The target is a U-box domain-containing protein from Mesangiospermae, or possibly one domain of it.

Target sequence: MEAGIVTALLEILNNKKLGMVDEALSIFLLLASHPSCRSEVGTTSFVEIIVQIIKEGTPKNKECALSVLLELGLNNNSLMVHALGFGLHEHLSDIAKTGTSRAQRKANSLIQLSRKCS

Starting binder sequence: SLQAQLTRIMRSLARSNRAAGNTELADALDREALRLRGVLPPDDEEDDAIDRSYQRLLAEAERRGDREGAFTAKLQLMMFRVAWKPGAILNA

Folding the sequences together gives this model.
């Protein structure tokens, strides 16, 4: 996978007027789920964007962003530390209480994962 | 620029398909890159044909149990849709 593709997808993800957040997140979820592609996705700048989506996104975007972060974080303690540094814990707590049913489950999985990294 | 990044996606997809022997699809994707730059006029039939070609590649890989081929086809189909759709909006 060429390095420029991830950069292009990040630029699409950041351009909110395009309305392509769902599509870009779905691609990142597919990449995060595949072992050979996973390491190219989990950069610090990507993690910051994912945490912002978890904070401010639509309910559907939040669910997908949580899934991406969970896939990346399972085998990457450093990535989880960076996510916590961007304020992830406060948003996980809120989503665990008030999110959609799927979002609540994923937020709880991430809370459990963050405890193992500490 | 976003136009440059979308063009890069299309050219990357074209290179991957040419290496895989999907020459007709690769040529179509190179034409999409030119459309994103405004060099060629829109062609809705070719957009649909590219989408159908990827769907066929995905279905064939799934039928024969080719996990890596199915992953590649699905990834490329999703990338095509993401690159084409914003480009159409930007050039409208």
């Amino acid at each position: 996978m060429e390095a420029g593709i991830v950069t292009a997808l990040l630029e699409i993800l950041n351009n909110k007027k395009l309305g392509m957040v769902d599509e870009a997140l779905s691609i990142f979820l597919l990449l995060a789920s595949h072992p050979s592609c996973r390491s190219e996705v989990g950069t610090t700048s990507f993690v910051e964007i994912i945490v912002q989506i978890i904070k401010e996104g639509t309910p559907k975007n939040k669910e997908c962003a949580l899934s991406v972060l969970l896939e990346l974080g399972l085998n990457n303690n450093s990535l989880m530390v960076h996510a916590l540094g961007f304020g992830l814990h406060e948003h996980l707590s809120d989503i665990a209480k008030t999110g959609t049913s799927r979002a609540q489950r994923k937020a709880n999985s991430l809370i459990q994962l963050s405890r193992k990294c500490s | 620029s976003l136009q440059a990044q979308l063009t890069r996606i299309m050219r990357s997809l074209a290179r991957s398909n040419r290496a895989a022997g999907n020459t007709e699809l690769a040529d179509a994707l190179d034409r999409e890159a030119l459309r994103l730059r405004g060099v060629l006029p829109p062609d809705d039939e070719e957009d649909d044909a590219i989408d159908r070609s990827y769907q066929r590649l995905l279905a064939e890989a799934e039928r024969r149990g080719d996990r890596e081929g199915a992953f590649t086809a699905k990834l490329q189909l999703m990338m095509f849709r993401v690159a084409w759709k914003p480009g159409a909006i930007l050039n409208a």

All structures and effects described here were computed, and none comes from a binding experiment.

The first variant combined Q5F and I89V, and the predicted effect was negative. In the starting design, the first parent, binder Gln5 in helix 1 lay against target Ala8 and Glu11, while Ile89 in helix 4 only grazed target Leu18. The variant had no reliable pose. A rigid phenyl ring may suit the spot beside a glutamate less well than a flexible amide, but the two changes could not be separated.

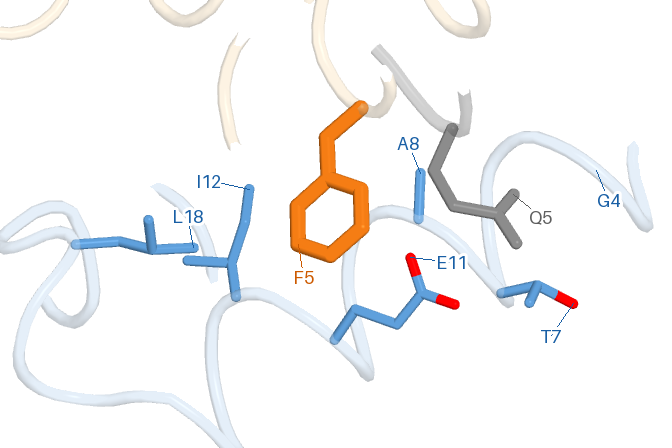
Q5F is shown near target Ala8, Glu11 and Ile12, with the old side chain gray, the new one orange and target residues blue. Each close-up shows one of several predicted models, with close polar atoms joined by dashes; a bond that most other predictions lack is treated as absent in the text.

K74H, made alone in helix 4, had a negative predicted effect. The parent's Lys74 rested against target Leu30, and with histidine the binder could not be placed with confidence. Lysine offers a long, flexible hydrocarbon stem that can cover a leucine while its charge stays in water. Histidine, shorter and mostly uncharged, probably could not do the same.

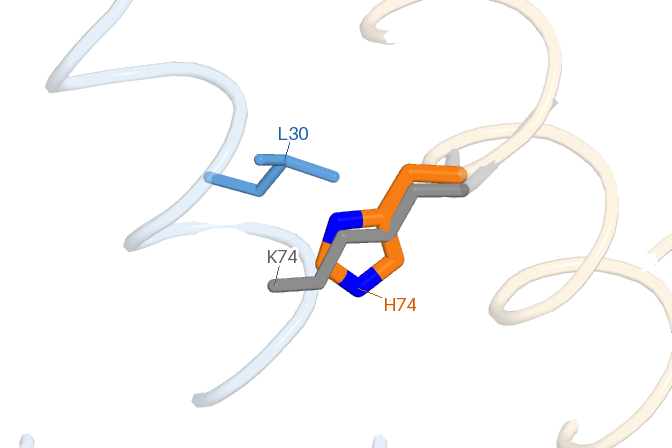
K74H is shown beside target Leu30.

For F71Q with M78E, both in helix 4, the predicted effect was negative. Binder Phe71 had covered target Leu30, His34 and Cys37, and Met78 had lain against target Ser26 and Ile27. No dependable pose remained. Both changes put polar groups on a largely nonpolar surface, where shedding water is costly, so either could have been responsible.

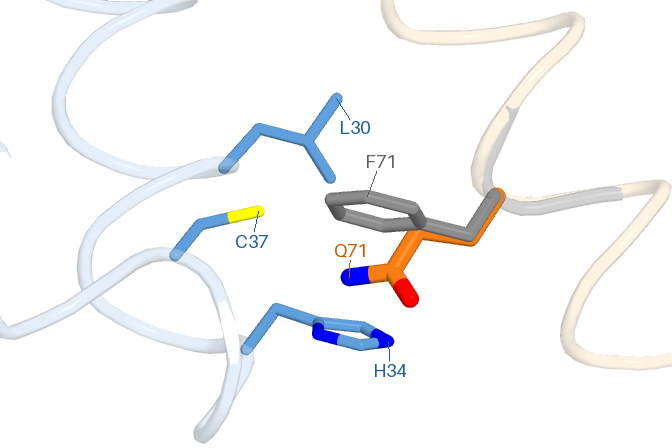
F71Q is shown with target Leu30, His34 and Cys37, the variant overlaid on the parent's pose.

Pairing L2M with E68K gave a negative predicted effect. Leu2, in binder helix 1, had touched target Leu18, and Glu68, in helix 4, had formed a hydrogen bond with target His34. The variant's placement was uncertain. Methionine is a mild substitute for leucine, whereas lysine reverses the charge and cannot accept a hydrogen bond. That made E68K the likelier cause, though it was not tested alone.

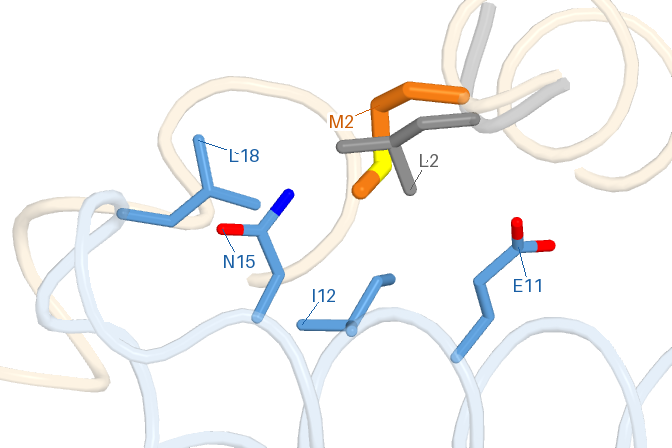
L2M is shown near target Ile12 and Leu18, the variant overlaid on the parent's pose.

The predicted effect of L2N with L75R was negative. Binder Leu75, in helix 4, had sat against target Leu30 and Leu31, and Leu2 against target Leu18. With these leucine pairings disrupted, no convincing complex emerged. Asparagine offers little nonpolar surface, and arginine may have brought a charge into a greasy patch with nothing to balance it.

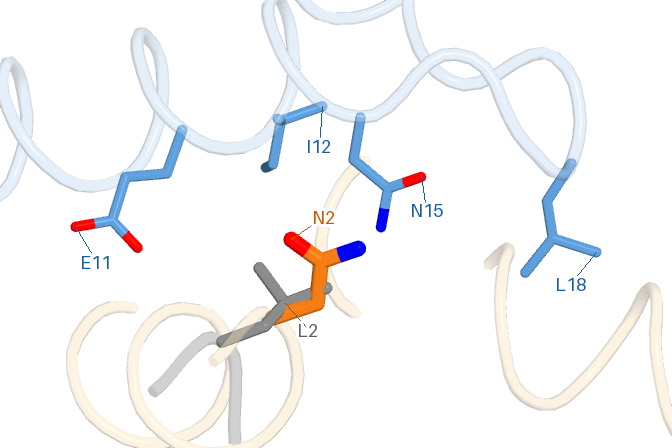
L2N is shown with target Glu11, Ile12, Asn15 and Leu18.

S1E and F71R together had a negative predicted effect. Ser1, at the binder's N-terminus, had only brushed target Glu11, while Phe71 had spread over target Leu30, His34 and Cys37. The variant found no trustworthy pose. Losing the ring seemed the greater disturbance, although a glutamate near target Glu11 could also have been repelled.

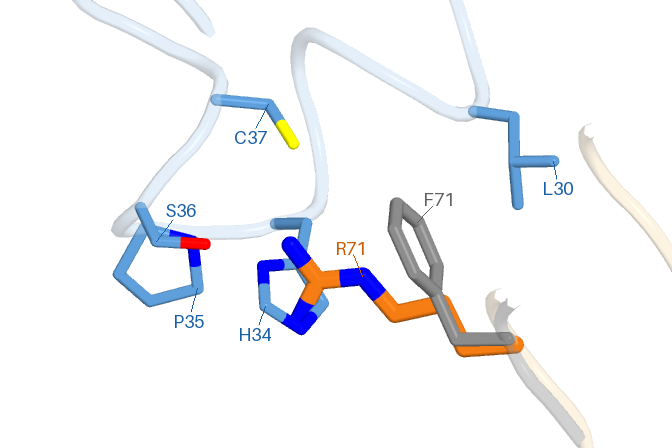
F71R is shown near target Leu30, His34 and Cys37, the variant overlaid on the parent's pose.

A variant carrying E68L and R81K came out negative in its predicted effect. Binder Arg81, in helix 4, had made only glancing contact with target Met20, and lysine preserved its charge. Leucine, however, could not reproduce the hydrogen bond from Glu68 to target His34. That loss was a plausible cause, but there was no reliable pose in which to check it.

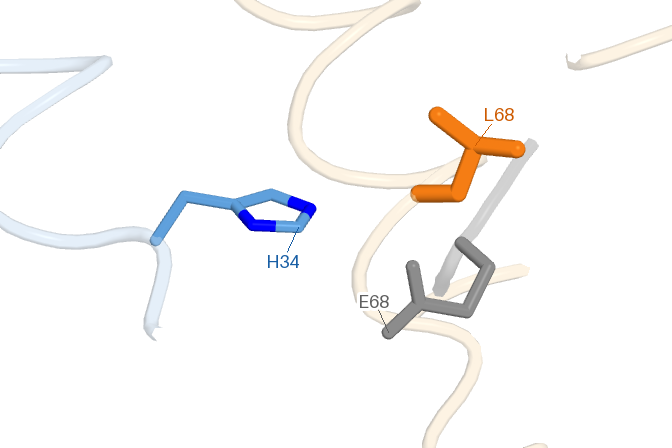
E68L is shown beside target His34.

With L2R and E68F, the predicted effect was negative. Arginine put a charge where binder Leu2 had met target Leu18, and phenylalanine removed the acceptor for target His34. The pose was again unresolved. Basic, aliphatic and aromatic replacements of Glu68 had now all fared poorly, though always alongside another change.

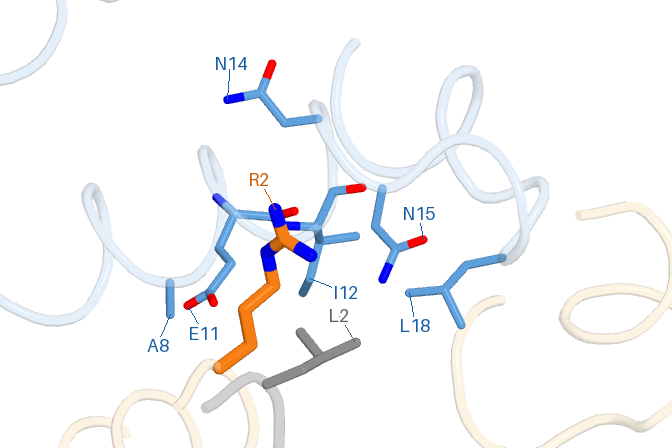
L2R is shown near target Glu11, Ile12 and Leu18, the variant overlaid on the parent's pose.

S1M with V82L produced a large positive predicted effect. In binder helix 4, Val82 had contacted target Ile12, Glu23 and Ile27, whereas Leu82 met Met20, Glu23 and Ile27. Met1 made no lasting target contact. Elsewhere, binder Leu2 gained target Met20, Gln5 gained Ile12, and Ile9 gained Leu9. Binder Met79 lost target Ile5, and Pro86 lost Leu18 and Met20.

Leucine reaches farther than valine and is more at home in a helix, so it may have seated the binder better. It was the likelier contributor, although neither change was isolated. This variant became the parent.

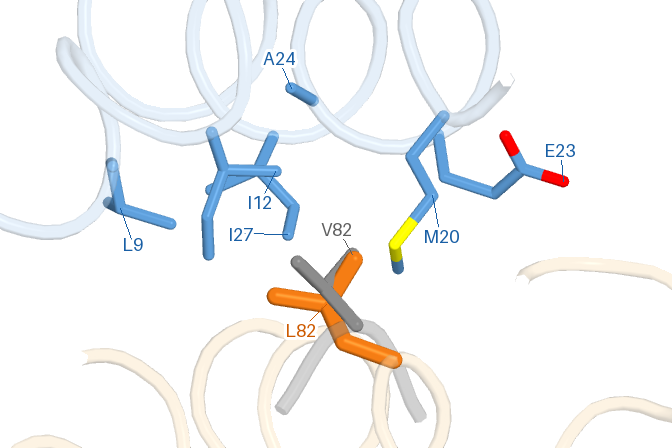
V82L is shown among target Ile12, Met20, Glu23 and Ile27.

Combining the reversion L82V with I89W had a large negative predicted effect. Binder Leu82 had engaged target Met20, Glu23 and Ile27, while Ile89 had just skimmed Leu18 and Met20. The variant could not be positioned reliably. The result fitted a preference for leucine at 82, but the starting design had held a pose with valine, so the bulky tryptophan may have added to the damage.

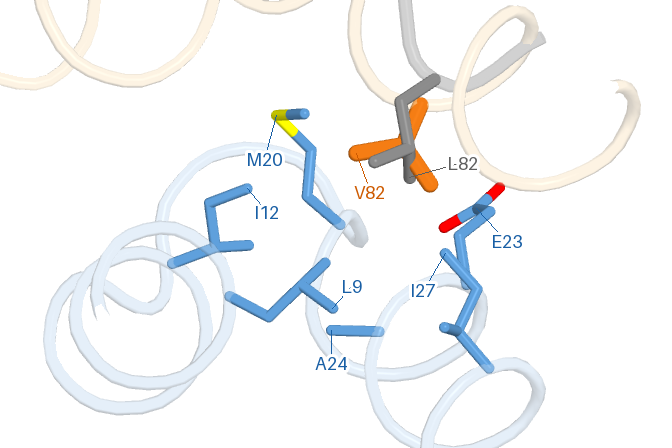
L82V is shown among target Ile12, Met20, Glu23 and Ile27.

For I9F plus M78F, the predicted effect was strongly negative. In binder helix 1, Ile9 had fitted against target Ile5, Ala8 and Leu9, but Phe9 kept only Ile5. Phe78 retained methionine's contacts with target Ser26 and Ile27 and added Leu30. Binder Met79 picked up target Ile5 and Pro86 picked up Met20, while Gln5 lost target Glu11 and Ile12, and Ser12 lost Ile5. The losses clustered in helix 1, suggesting that a ring at 9 pushed it away, though Phe78 could have shared the blame.

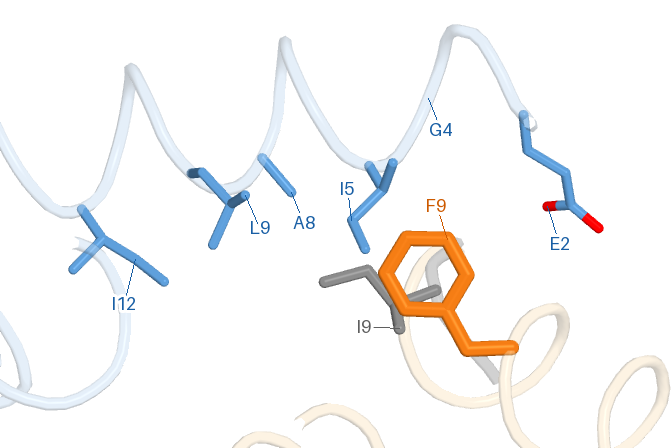
I9F is shown near target Ile5, Ala8 and Leu9.

L13F and E60R gave a positive predicted effect. Leu13, in binder helix 1, had made no consistent target contact, whereas Phe13 reached target Ile5. Position 60, in helix 3, had no steady contact with either side chain. Binder Leu75 also gained target Ile5, and Ile9 gained Gly4. Binder Leu2 moved from target Leu18 and Met20 to Ala8, and Gln5 lost Glu11.

The longer aromatic side chain probably helped enclose target Ile5, although an indirect contribution from Arg60 could not be excluded. Both changes were carried into the new parent.

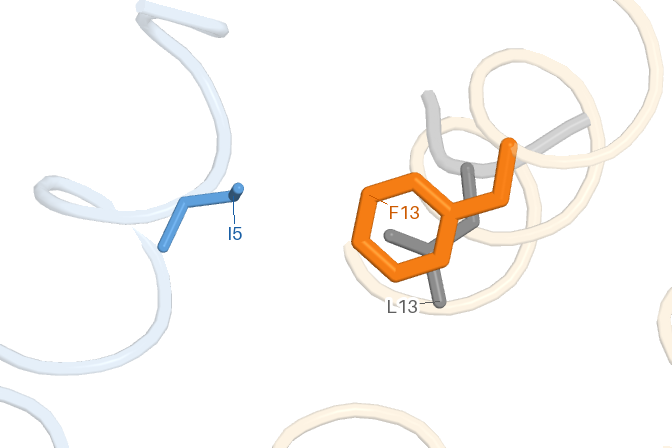
L13F is shown beside target Ile5.

K85R left the prediction essentially unchanged, and the parent was kept. Binder Lys85, in helix 4, had lain along target Met20 and Glu23 and formed a salt bridge with the latter. Arg85 merely grazed Met20. Keeping the charge thus did not keep the salt bridge, and the contacts did not explain why its loss cost so little.

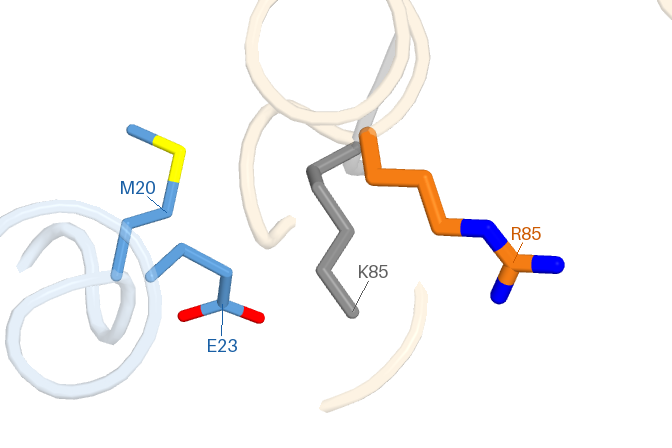
K85R is shown with target Met20 and Glu23.

On its own, P86F had a positive predicted effect. In the parent, Pro86 of helix 4 had no stable target contact. Phe86 settled against target Leu18 and Met20, and binder Ile89 also came to rest on Met20. The ring probably covered nonpolar surface that proline could no longer reach, and removing a proline may also have steadied the helix. This variant became the parent.

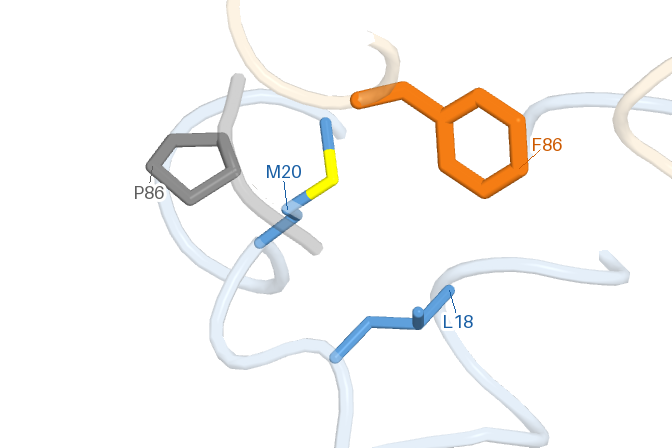
P86F is shown with target Leu18 and Met20, the old binder overlaid on the new pose.

The predicted effect of T23P with K74R was neutral, so neither was retained. Position 23, in binder helix 2, had no steady target contact before or after. Arg74 lay against target Leu30 just as lysine had. Together with the histidine result on an earlier parent, this suggested that a long, flexible, basic side chain suits position 74.

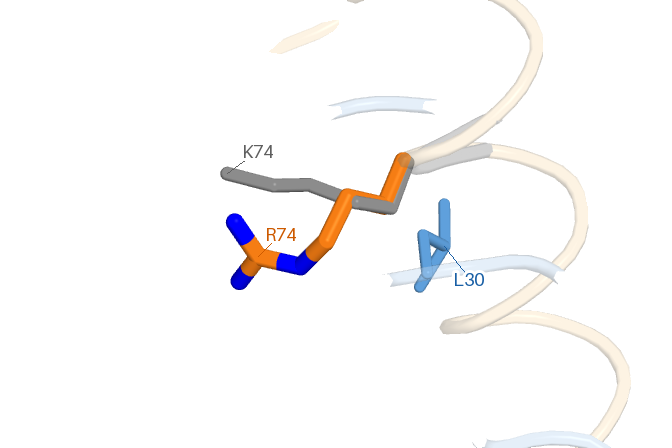
K74R is shown beside target Leu30.

L2Y with M79Y had a negative predicted effect. Binder Leu2 had contacted target Ala8 and Ile12. Tyr2 instead lay against Glu11, Ile12 and Leu18, with hydrogen bonds to Asn15 and the backbone of Glu11. Binder Lys85 also gained a hydrogen bond to the backbone of target Gly19.

In helix 4, however, Met79 had nestled among target Ile5, Leu9 and Ile27, and Tyr79 kept only Ile5, which binder Phe13 lost. A stiff ring may have fitted this nonpolar center poorly, outweighing the new bonds at the edge, although the changes were not tested apart.

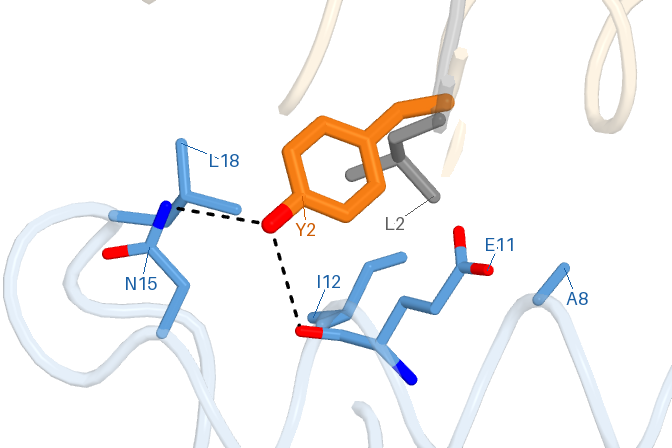
L2Y is shown with target Glu11, Ile12, Asn15 and Leu18.

M78T made no appreciable difference to the prediction and was not adopted. Binder Met78 had spanned target Ser26 and Ile27, while the shorter threonine touched only Ile27. The Ser26 contact therefore appeared dispensable, and threonine's methyl group may have supplied enough nonpolar surface.

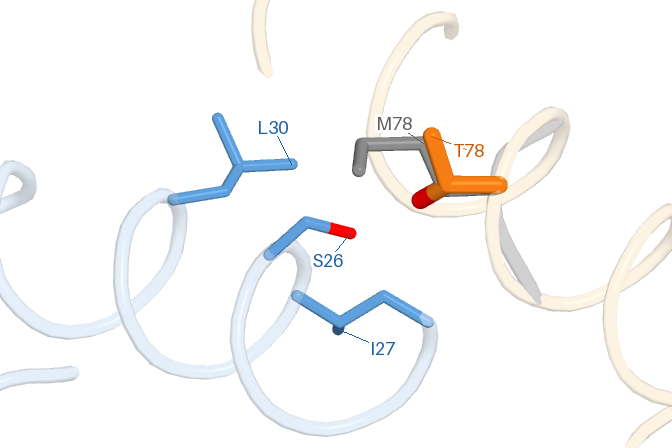
M78T is shown with target Ser26, Ile27 and Leu30.

For F86Y, the predicted effect was neutral, and the parent stood. Binder Tyr86 covered target Leu18 and Met20 as phenylalanine had. The shared ring seemed to be what mattered, with the hydroxyl adding no evident benefit or cost.

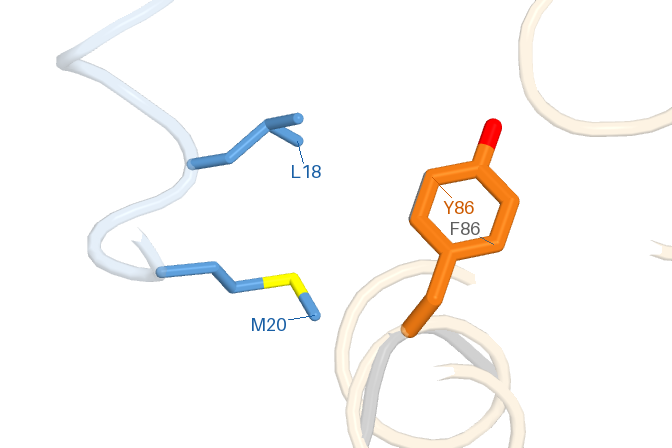
F86Y is shown with target Leu18 and Met20.

The best design overall was the P86F variant, which also carried S1M, L13F, E60R and V82L. Its modelled interface was confident, and its predicted effect relative to the start was large and positive.

Final binder sequence: MLQAQLTRIMRSFARSNRAAGNTELADALDREALRLRGVLPPDDEEDDAIDRSYQRLLARAERRGDREGAFTAKLQLMMFRLAWKFGAILNA

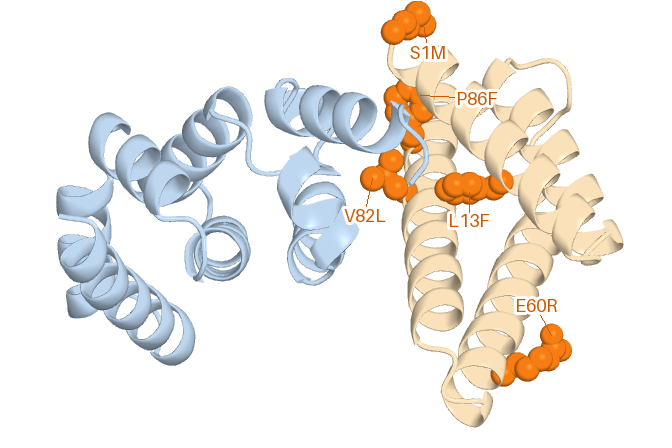
The final complex is shown with the target pale blue, the binder pale orange and the side chains that differ from the start as orange spheres.

The predictions favor a mainly nonpolar face built from binder helices 1 and 4. At its center, they favor aliphatic side chains: Ile9 against target Gly4 and Ile5, Leu75 against Ile5, Leu30 and Leu31, Met79 against Ile5, Leu9 and Ile27, and Leu82 against Ile12, Met20, Glu23 and Ile27. Around these they favor aromatic rings, with binder Phe13 on target Ile5, Phe71 on Leu30, His34 and Cys37, and phenylalanine or tyrosine at 86 on Leu18 and Met20. Of the retained changes, only P86F was shown to help by itself.

At the rim, the favored designs kept binder Glu68 bonded to target His34, and lysine or arginine at 74 over target Leu30. Binder position 78 tolerated threonine, and 85 tolerated arginine despite losing the salt bridge to target Glu23. The predictions argue against histidine at 74. More tentatively, since these changes came in pairs, they argue against replacing Glu68, putting polar or charged residues at 2, 71 or 75, and forcing large rings into 5, 9, 79 or 89.